Target: bacterial ferric uptake regulation protein.

Target sequence: MHCRRAGKQGPFWPSTGCGERMTAPRKAIFQTLQAMDGHPTVDEIFSRLRSQFPGIGLATVYRNLELLRNNGHVLAFDSGDGKLRYELRERADRPGHHHHLVCRNCHEVVDYMNFEQQELDLVKKLENHLITKYQYQIVDHDFTFYGLCPKCIKSNA

Starting binder: SLLRELKRLARRLGIKARPLTKLPKGERDPAQPVALAMDYGEDIARQLVRRARRSKSRRERRRLLRKARRVYREANRKGYEEWKRRLRAEQ

Backbone model:
Amino acid sequence: MHCRRAGKQGPFWPSTGCGERMTAPRKAIFQTLQAMDGHPTVDEIFSRLRSQFPGIGLATVYRNLELLRNNGHVLAFDSGDGKLRYELRERADRPGHHHHLVCRNCHEVVDYMNFEQQELDLVKKLENHLITKYQYQIVDHDFTFYGLCPKCIKSNA
Amino acid sequence: SLLRELKRLARRLGIKARPLTKLPKGERDPAQPVALAMDYGEDIARQLVRRARRSKSRRERRRLLRKARRVYREANRKGYEEWKRRLRAEQ
């Protein structure tokens, strides 16, 4: 049986059969990320999965997120609190999905999308300047802005 | 600690438990110690299942399988309670 090591899960977790690239827990994690908005941490993903699959272990979530990262399905970044936050690559490849607002206090991450035309023109102007100055071929960009979210601004009031 | 309890249990059972492979590199998440402990408990349970499969006695096989389920469920329950405690402490 070719699926024994690739398709087998732990002794107490349901099996999806012979899906060698996508085990039952990995598929459940992928589907959970599809249903979640934003950039969840492992804790947020685990909380959601645990409510649906009470037997799932935290180590299973960690391992399968790493596998999904290595296979190119998921991106991760650190928002400054020492916790990785995860995003599906299919969402990150859409226009505007490479741009984050990060609260320095609570580490909330907001995706901002749909650059206005003026912002797009500014980015193109910058890219053209960099190409001229450094003779690079520029293939992509992302922007992350750091500040305080509305909740954290109010807490200082 | 849960990990210490599980290491002690493995020693009593004659099991050399090995947590499944590396958690994501570079992550300093406070949840990682809990994940490691739960992984350890899962490995103990898995080794008990393997021991049961090798057993010639139907009675011993059933006993080993019951123990494996109990170890898994207790490690999972205790790990989940500890995870909840750590989340509350972070707030």
């Amino acid at each position: 049986m070719h699926c024994r090591r690739a398709g087998k899960q732990g002794p107490f977790w349901p099996s999806t059969g012979c899906g060698e690239r996508m085990t039952a827990p990995r598929k459940a994690i992928f589907q959970t990320l599809q249903a979640m908005d934003g950039h969840p941490t492992v804790d947020e993903i685990f909380s959601r999965l645990r409510s649906q699959f009470p037997g799932i272990g935290l180590a299973t979530v960690y391992r399968n997120l790493e596998l999904l990262r290595n296979n190119g399905h998921v991106l991760a970044f650190d928002s400054g609190d020492g916790k990785l936050r995860y995003e599906l690559r299919e969402r990150a490849d859409r226009p505007g999905h490479h741009h984050h607002l990060v609260c320095r206090n609570c580490h909330e991450v907001v995706d901002y999308m749909n650059f206005e035309q003026q912002e797009l023109d500014l980015v193109k102007k910058l890219e053209n300047h960099l190409i001229t100055k450094y003779q690079y071929q520029i293939v992509d960009h992302d922007f992350t802005f750091y500040g305080l979210c509305p909740k954290c601004i109010k807490s200082n009031a | 600690s849960l990990l210490r309890e599980l290491k002690r249990l493995a020693r009593r059972l004659g099991i050399k438990a090995r947590p499944l492979t590396k958690l994501p590199k570079g992550e300093r998440d406070p949840a990682q110690p809990v994940a490691l402990a739960m992984d350890y408990g899962e490995d103990i349970a898995r080794q008990l299942v393997r021991r049961a499969r090798r057993s010639k006695s139907r009675r011993e096989r059933r006993r080993l399988l019951r123990k494996a389920r109990r170890v898994y469920r207790e490690a999972n329950r205790k790990g989940y309670e500890e995870w909840k405690r750590r989340l509350r402490a972070e707030q």

All structures and effects here are computed, not measured: each effect comes from comparing how a structure prediction model rates the interfaces.

The first variant carries Q32Y, in helix 2 of the binder, where the glutamine only grazes the target's Y62. By the model's reckoning, it is a stronger binder than the starting design and becomes the reference, meaning the best design so far. The tyrosine lies against Y62, and the added aromatic surface probably explains the gain. Elsewhere, the binder's T21 reaches Y62, its M38 meets L58 and its R86 pairs with D43, while its Y72 loses a hydrogen bond to the G55 backbone.

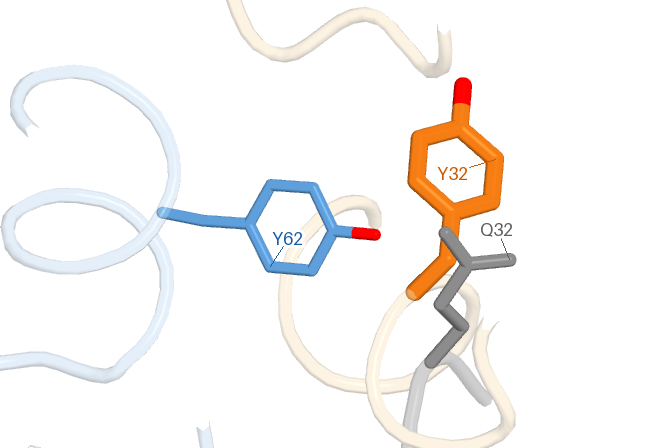
Q32Y beside the target's Y62, with the old side chain gray, the new one orange and target residues blue. Throughout, dashed lines are the polar contacts of just the one model drawn; the text follows the consensus of the predictions, so the two can differ.

L20K alters a loop leucine resting against the target's R63, and L65R a helix 3 leucine with no lasting target contact. Basically, the pair pushes predicted binding nowhere, and the reference stays. The lysine only brushes R63 and the arginine finds no partner, suggesting that neither leucine contributes much.

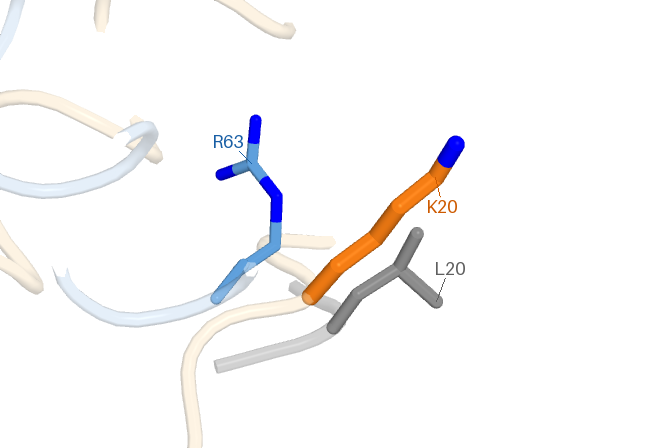
L20K with the target's R63.

D39V removes a helix 2 aspartate that touches the target's A59 and forms a salt bridge with R63. It comes with W83K in helix 3, where the tryptophan covers the target's D43, F46 and S47 and hydrogen-bonds to D43. Engineered into the reference, these replacements sharply loosen predicted binding and are dropped. The model cannot place this binder reliably. Losing the broad indole ring is a plausible cause, though D39V is not tested alone.

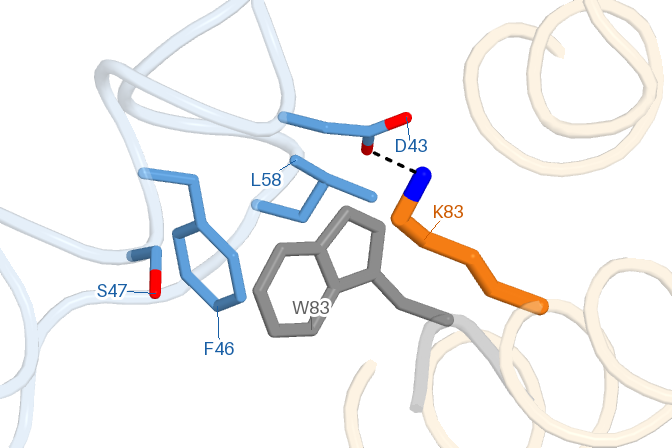
W83K with the target's D43, F46, S47 and L58.

D29E lengthens a loop aspartate lying against the target's Y62, while W83F changes the same tryptophan over D43, F46 and S47. The model makes this variant a much weaker binder than the reference, and it is discarded. The glutamate reaches the target's V42 and K83 and hydrogen-bonds to Y62 and the L84 backbone. The phenylalanine still meets D43 and F46 but loses S47 and the hydrogen bond, and the binder's M38 and R86 let go of L58 and D43. A smaller ring without an NH may serve this patch poorly, but D29E could share the blame.

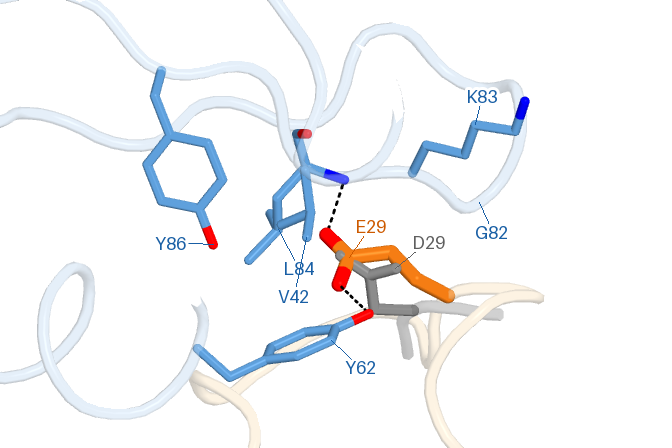
D29E with the target's V42, Y62, G82, K83, L84 and Y86.

In helix 2, E42K reverses the charge of a salt-bridge partner of the target's R63, and A45S changes an alanine with no regular contact. Together they push predicted binding downward and are not kept. The lysine puts positive charge near R63, the serine touches nothing consistently, and the binder's Y72 and N76 lose their contacts with F12 and R50. Either local repulsion or these more distant losses could be responsible.

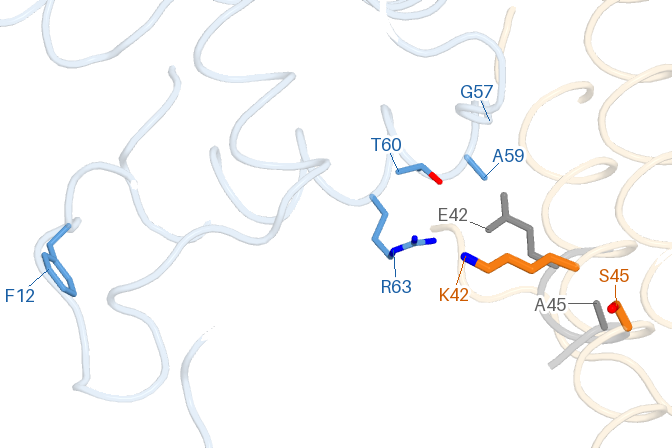
E42K and A45S with the target's F12, G57, A59, T60 and R63.

A35Q enlarges a helix 2 alanine tucked against the target's L58 and Y62, and Y72F takes the hydroxyl off a helix 3 tyrosine touching F12. Built into the reference, the pair greatly loosens predicted binding and is rejected. No dependable docking arrangement emerges. Glutamine may be too bulky for the alanine's niche, although the missing hydroxyl may also matter.

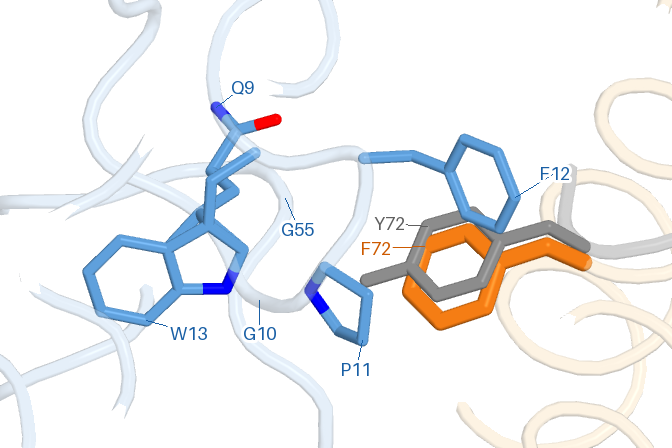
Y72F, with the designs superimposed, near the target's Q9, G10, P11, F12, W13 and G55.

T21L replaces a loop threonine in contact with the target's Y62. By the model's reckoning, this variant binds about as well as the reference, which stands. Leucine makes the same contact, so its extra hydrophobic surface apparently adds little.

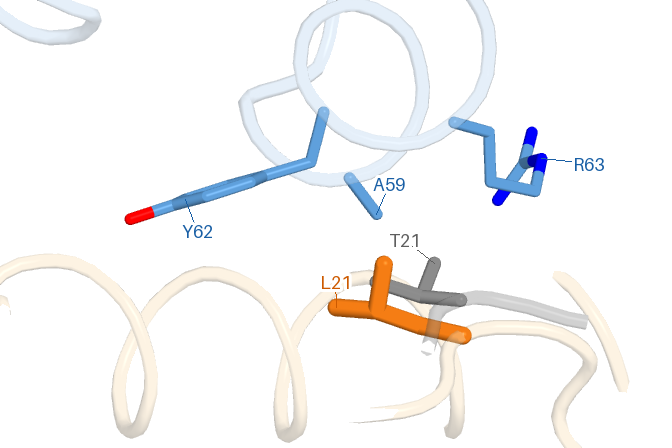
T21L with the target's A59, Y62 and R63.

V49G replaces a helix 2 valine with no consistent target contact. R86K shortens a helix 3 arginine that forms a salt bridge with the target's D43 and sits near its positive K83. These replacements push predicted binding far downward and are left behind. Neither new residue holds on to the target, and the binder's P30 and Y72 lose K83 and F12. Lysine may lack the reach for the bridge, and glycine may destabilize the helix; the two effects cannot be separated.

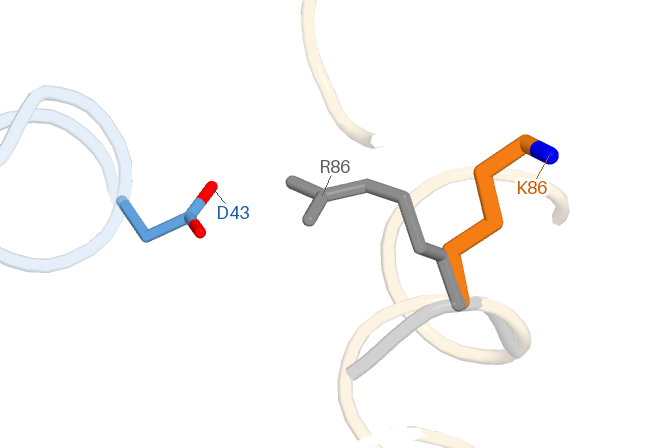
R86K with the target's D43.

D29S replaces the loop aspartate against the target's Y62, and D39A the aspartate that meets A59 and pairs with R63. In the model, the pair tightens binding, and this variant becomes the reference. The serine hydrogen-bonds to the target's D43, while the alanine gives up the salt bridge and only skims A59. The binder's loop contacts rearrange: P24 meets Y62, and E27 and R28 hydrogen-bond to the backbone at L84 and G82, while T21 leaves Y62, P30 leaves K83 and E27 stops nestling against L84. A small neutral donor probably suits the acidic D43 better than a carboxylate does, though neither replacement is isolated.

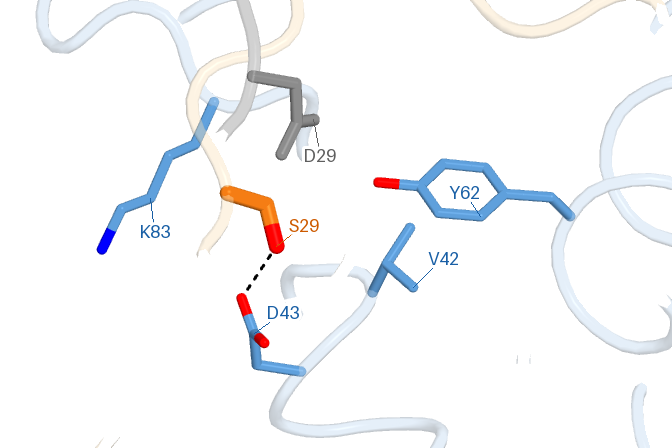
D29S, with the designs superimposed, near the target's V42, D43, Y62 and K83.

L20K is now tried alone, at a loop position that has no stable target contact in this reference. The variant is predicted to be about as good a binder, and it is not adopted. The lysine also stays clear of the target, which likely explains the indifference.

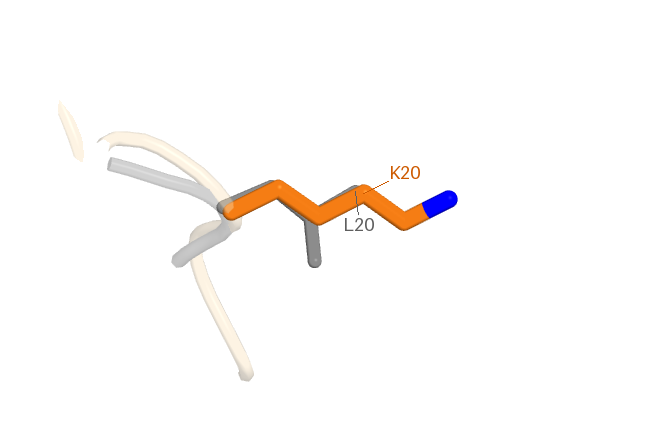
L20K, with no target residue close enough to be drawn.

G26H replaces a loop glycine just touching the target's G82. A31H replaces a helix 2 alanine nestled among the target's V42, L58 and Y62, whose backbone hydrogen-bonds to D43. Basically, predicted binding falls steeply, and both are dropped. H26 still only grazes G82, while H31 hydrogen-bonds to D43 but loses the hydrophobic cluster. The binder's P30 and L87 leave D43, its W83 leaves L58, and its E90 comes near the like-charged D43. The pocket is probably too tight for histidine, though losing the glycine may contribute.

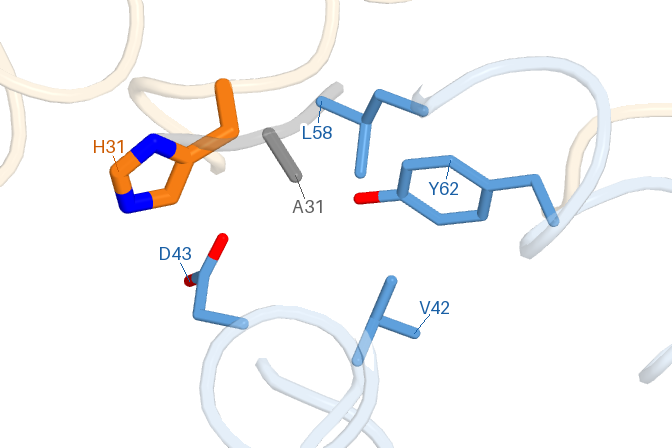
A31H with the target's V42, D43, L58 and Y62.

E27D shortens a loop glutamate that touches the target's Y62 and hydrogen-bonds to the L84 backbone. M38E replaces a helix 2 methionine lying over G57 and L58. Engineered into the reference, the two tighten predicted binding and are carried forward. D27 keeps the old contacts, adds a hydrogen bond to Y62 and settles against L84. E38 still covers G57 and L58 and now hydrogen-bonds to the backbone of L58 and A59, plausibly capping the exposed NH groups at the start of that target helix. The binder's A45 and R46 also reach W13 and its A68 reaches F12, while its N76 loses a hydrogen bond to R50. Either replacement, or both, could supply the gain.

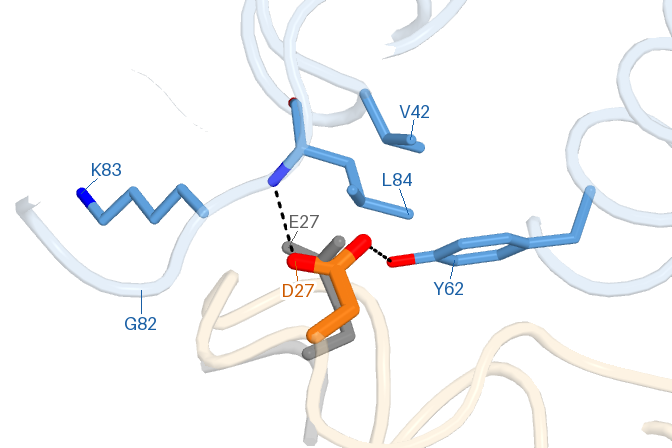
E27D with the target's V42, Y62, G82, K83 and L84.

R46L replaces a helix 2 arginine against the target's W13, and E90P a glutamate near the binder's C-terminus that pairs with the target's K83. The model rates this variant level with the reference, so neither is kept. The leucine only brushes P11 and W13, and the proline has no partner. Both original contacts appear to be dispensable.

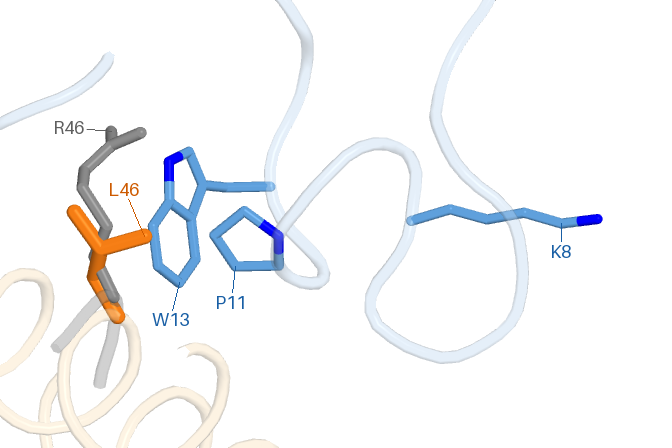
R46L with the target's K8, P11 and W13.

R28Y changes a loop arginine that touches the target's G82 and shares a backbone-to-backbone hydrogen bond with it. Predicted binding hardly moves, and the reference stays. Tyrosine keeps both interactions, as expected if the main chain does the work here.

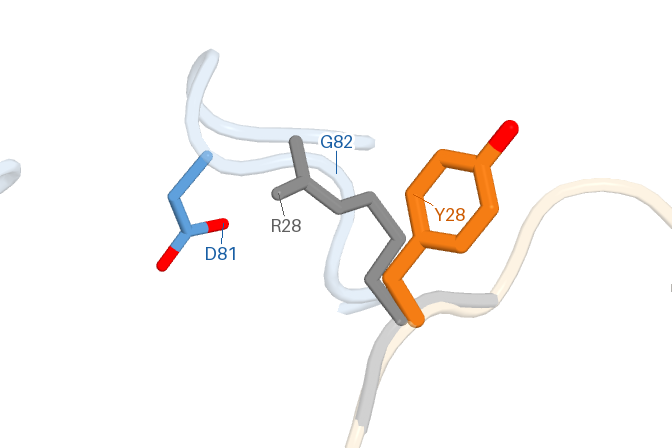
R28Y with the target's D81 and G82.

E42S removes the helix 2 glutamate paired with the target's R63. Introduced into the reference, it roughly preserves predicted binding and is not taken up. The serine makes no lasting contact, the binder's T21 meets R63, and its A45, R46 and A68 lose their contacts with W13 and F12. The salt bridge seems to be worth little in this design.

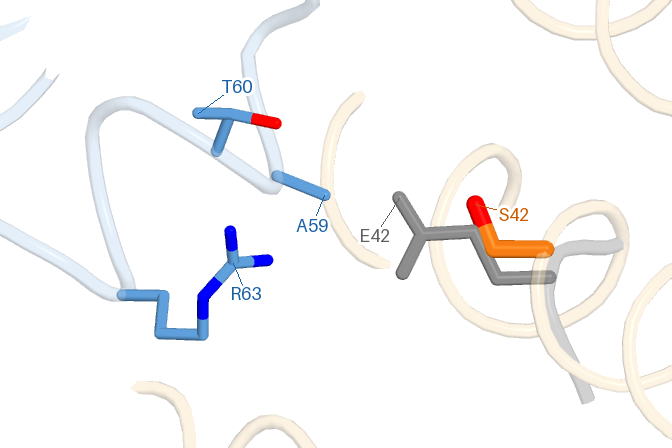
E42S with the target's A59, T60 and R63.

E42R replaces the same partner of R63, and Y80A removes a helix 3 ring lying against the target's F46 and R50. By the model's reckoning, this variant is about as good a binder as the reference, which is retained. The arginine lies along the target's A59 and T60 and hydrogen-bonds to T60, while the alanine scarcely reaches R50. The binder's N76 meets G57, its K84 nears the positive R50, and its A45, R46 and A68 again lose W13 and F12. Gains may offset losses, but positive charge at position 42 is evidently tolerable, so charge alone may not explain the E42K and A45S result.

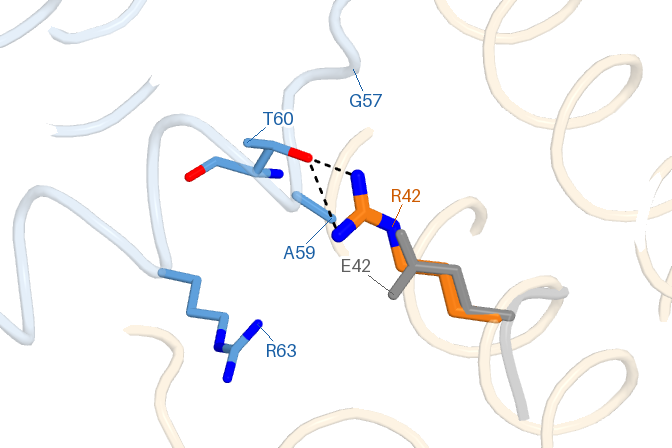
E42R with the target's G57, A59, T60 and R63.

In helix 2, Y40L replaces a tyrosine with no regular target contact, and V49L enlarges a valine that now touches the target's P11 and F12. Basically, the pair leaves predicted binding where it is and is set aside. L40 stays off the target and L49 keeps the valine's partners, so either aliphatic side chain seems adequate at 49.

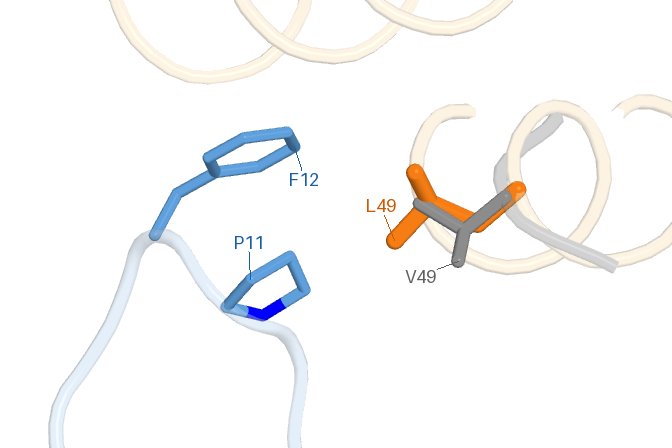
V49L with the target's P11 and F12.

A68S adds a hydroxyl to a helix 3 alanine touching the target's F12. The replacement preserves predicted binding and is not kept. The serine loses F12 and the binder's Y72 loses W13, suggesting that these particular contacts count for little.

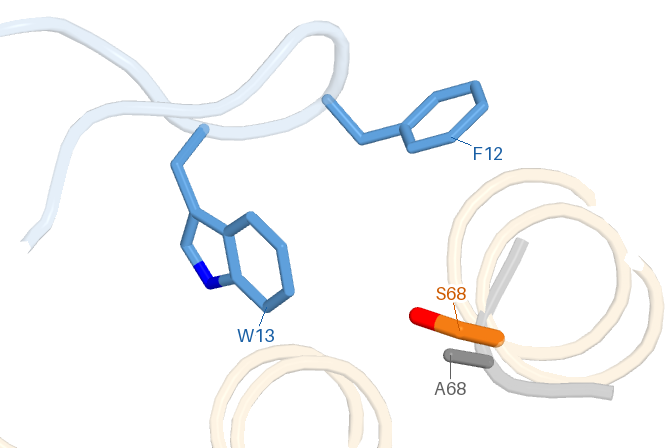
A68S with the target's F12 and W13.

The best design overall carries E27D, D29S, Q32Y, M38E and D39A. It is predicted to bind far better than the starting binder, and the model is confident of its interface.

Final binder: SLLRELKRLARRLGIKARPLTKLPKGDRSPAYPVALAEAYGEDIARQLVRRARRSKSRRERRRLLRKARRVYREANRKGYEEWKRRLRAEQ

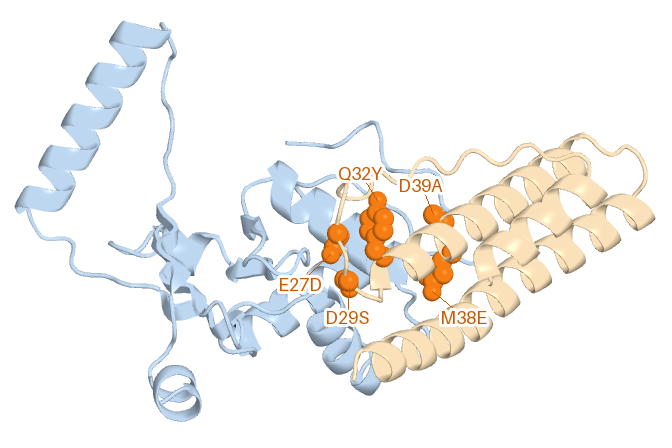
The whole final complex, with the target pale blue, the binder pale orange and side chains that differ from the start as orange spheres.

The predictions favor a binder that closely covers the target's V42, L58 and Y62, with small residues at binder positions 31 and 35 and an aromatic ring at 32. Around the target's D43, F46 and S47, they favor tryptophan at 83, a small neutral hydrogen-bond donor at 29 and probably arginine at 86. They also favor aspartate at 27, bonded to the target's Y62 and L84 backbone, and glutamate at 38, bonded to its L58 and A59 backbone. Apart from Q32Y, these preferences are inferred from paired replacements.

Salt bridges to the target's R63 and K83 look optional, and binder positions 20, 21, 28, 46 and 68 tolerate the changes tried. On the same paired evidence, the predictions argue against bulk at 31 or 35, replacing the binder's W83, glutamate at 29 and glycine at 49.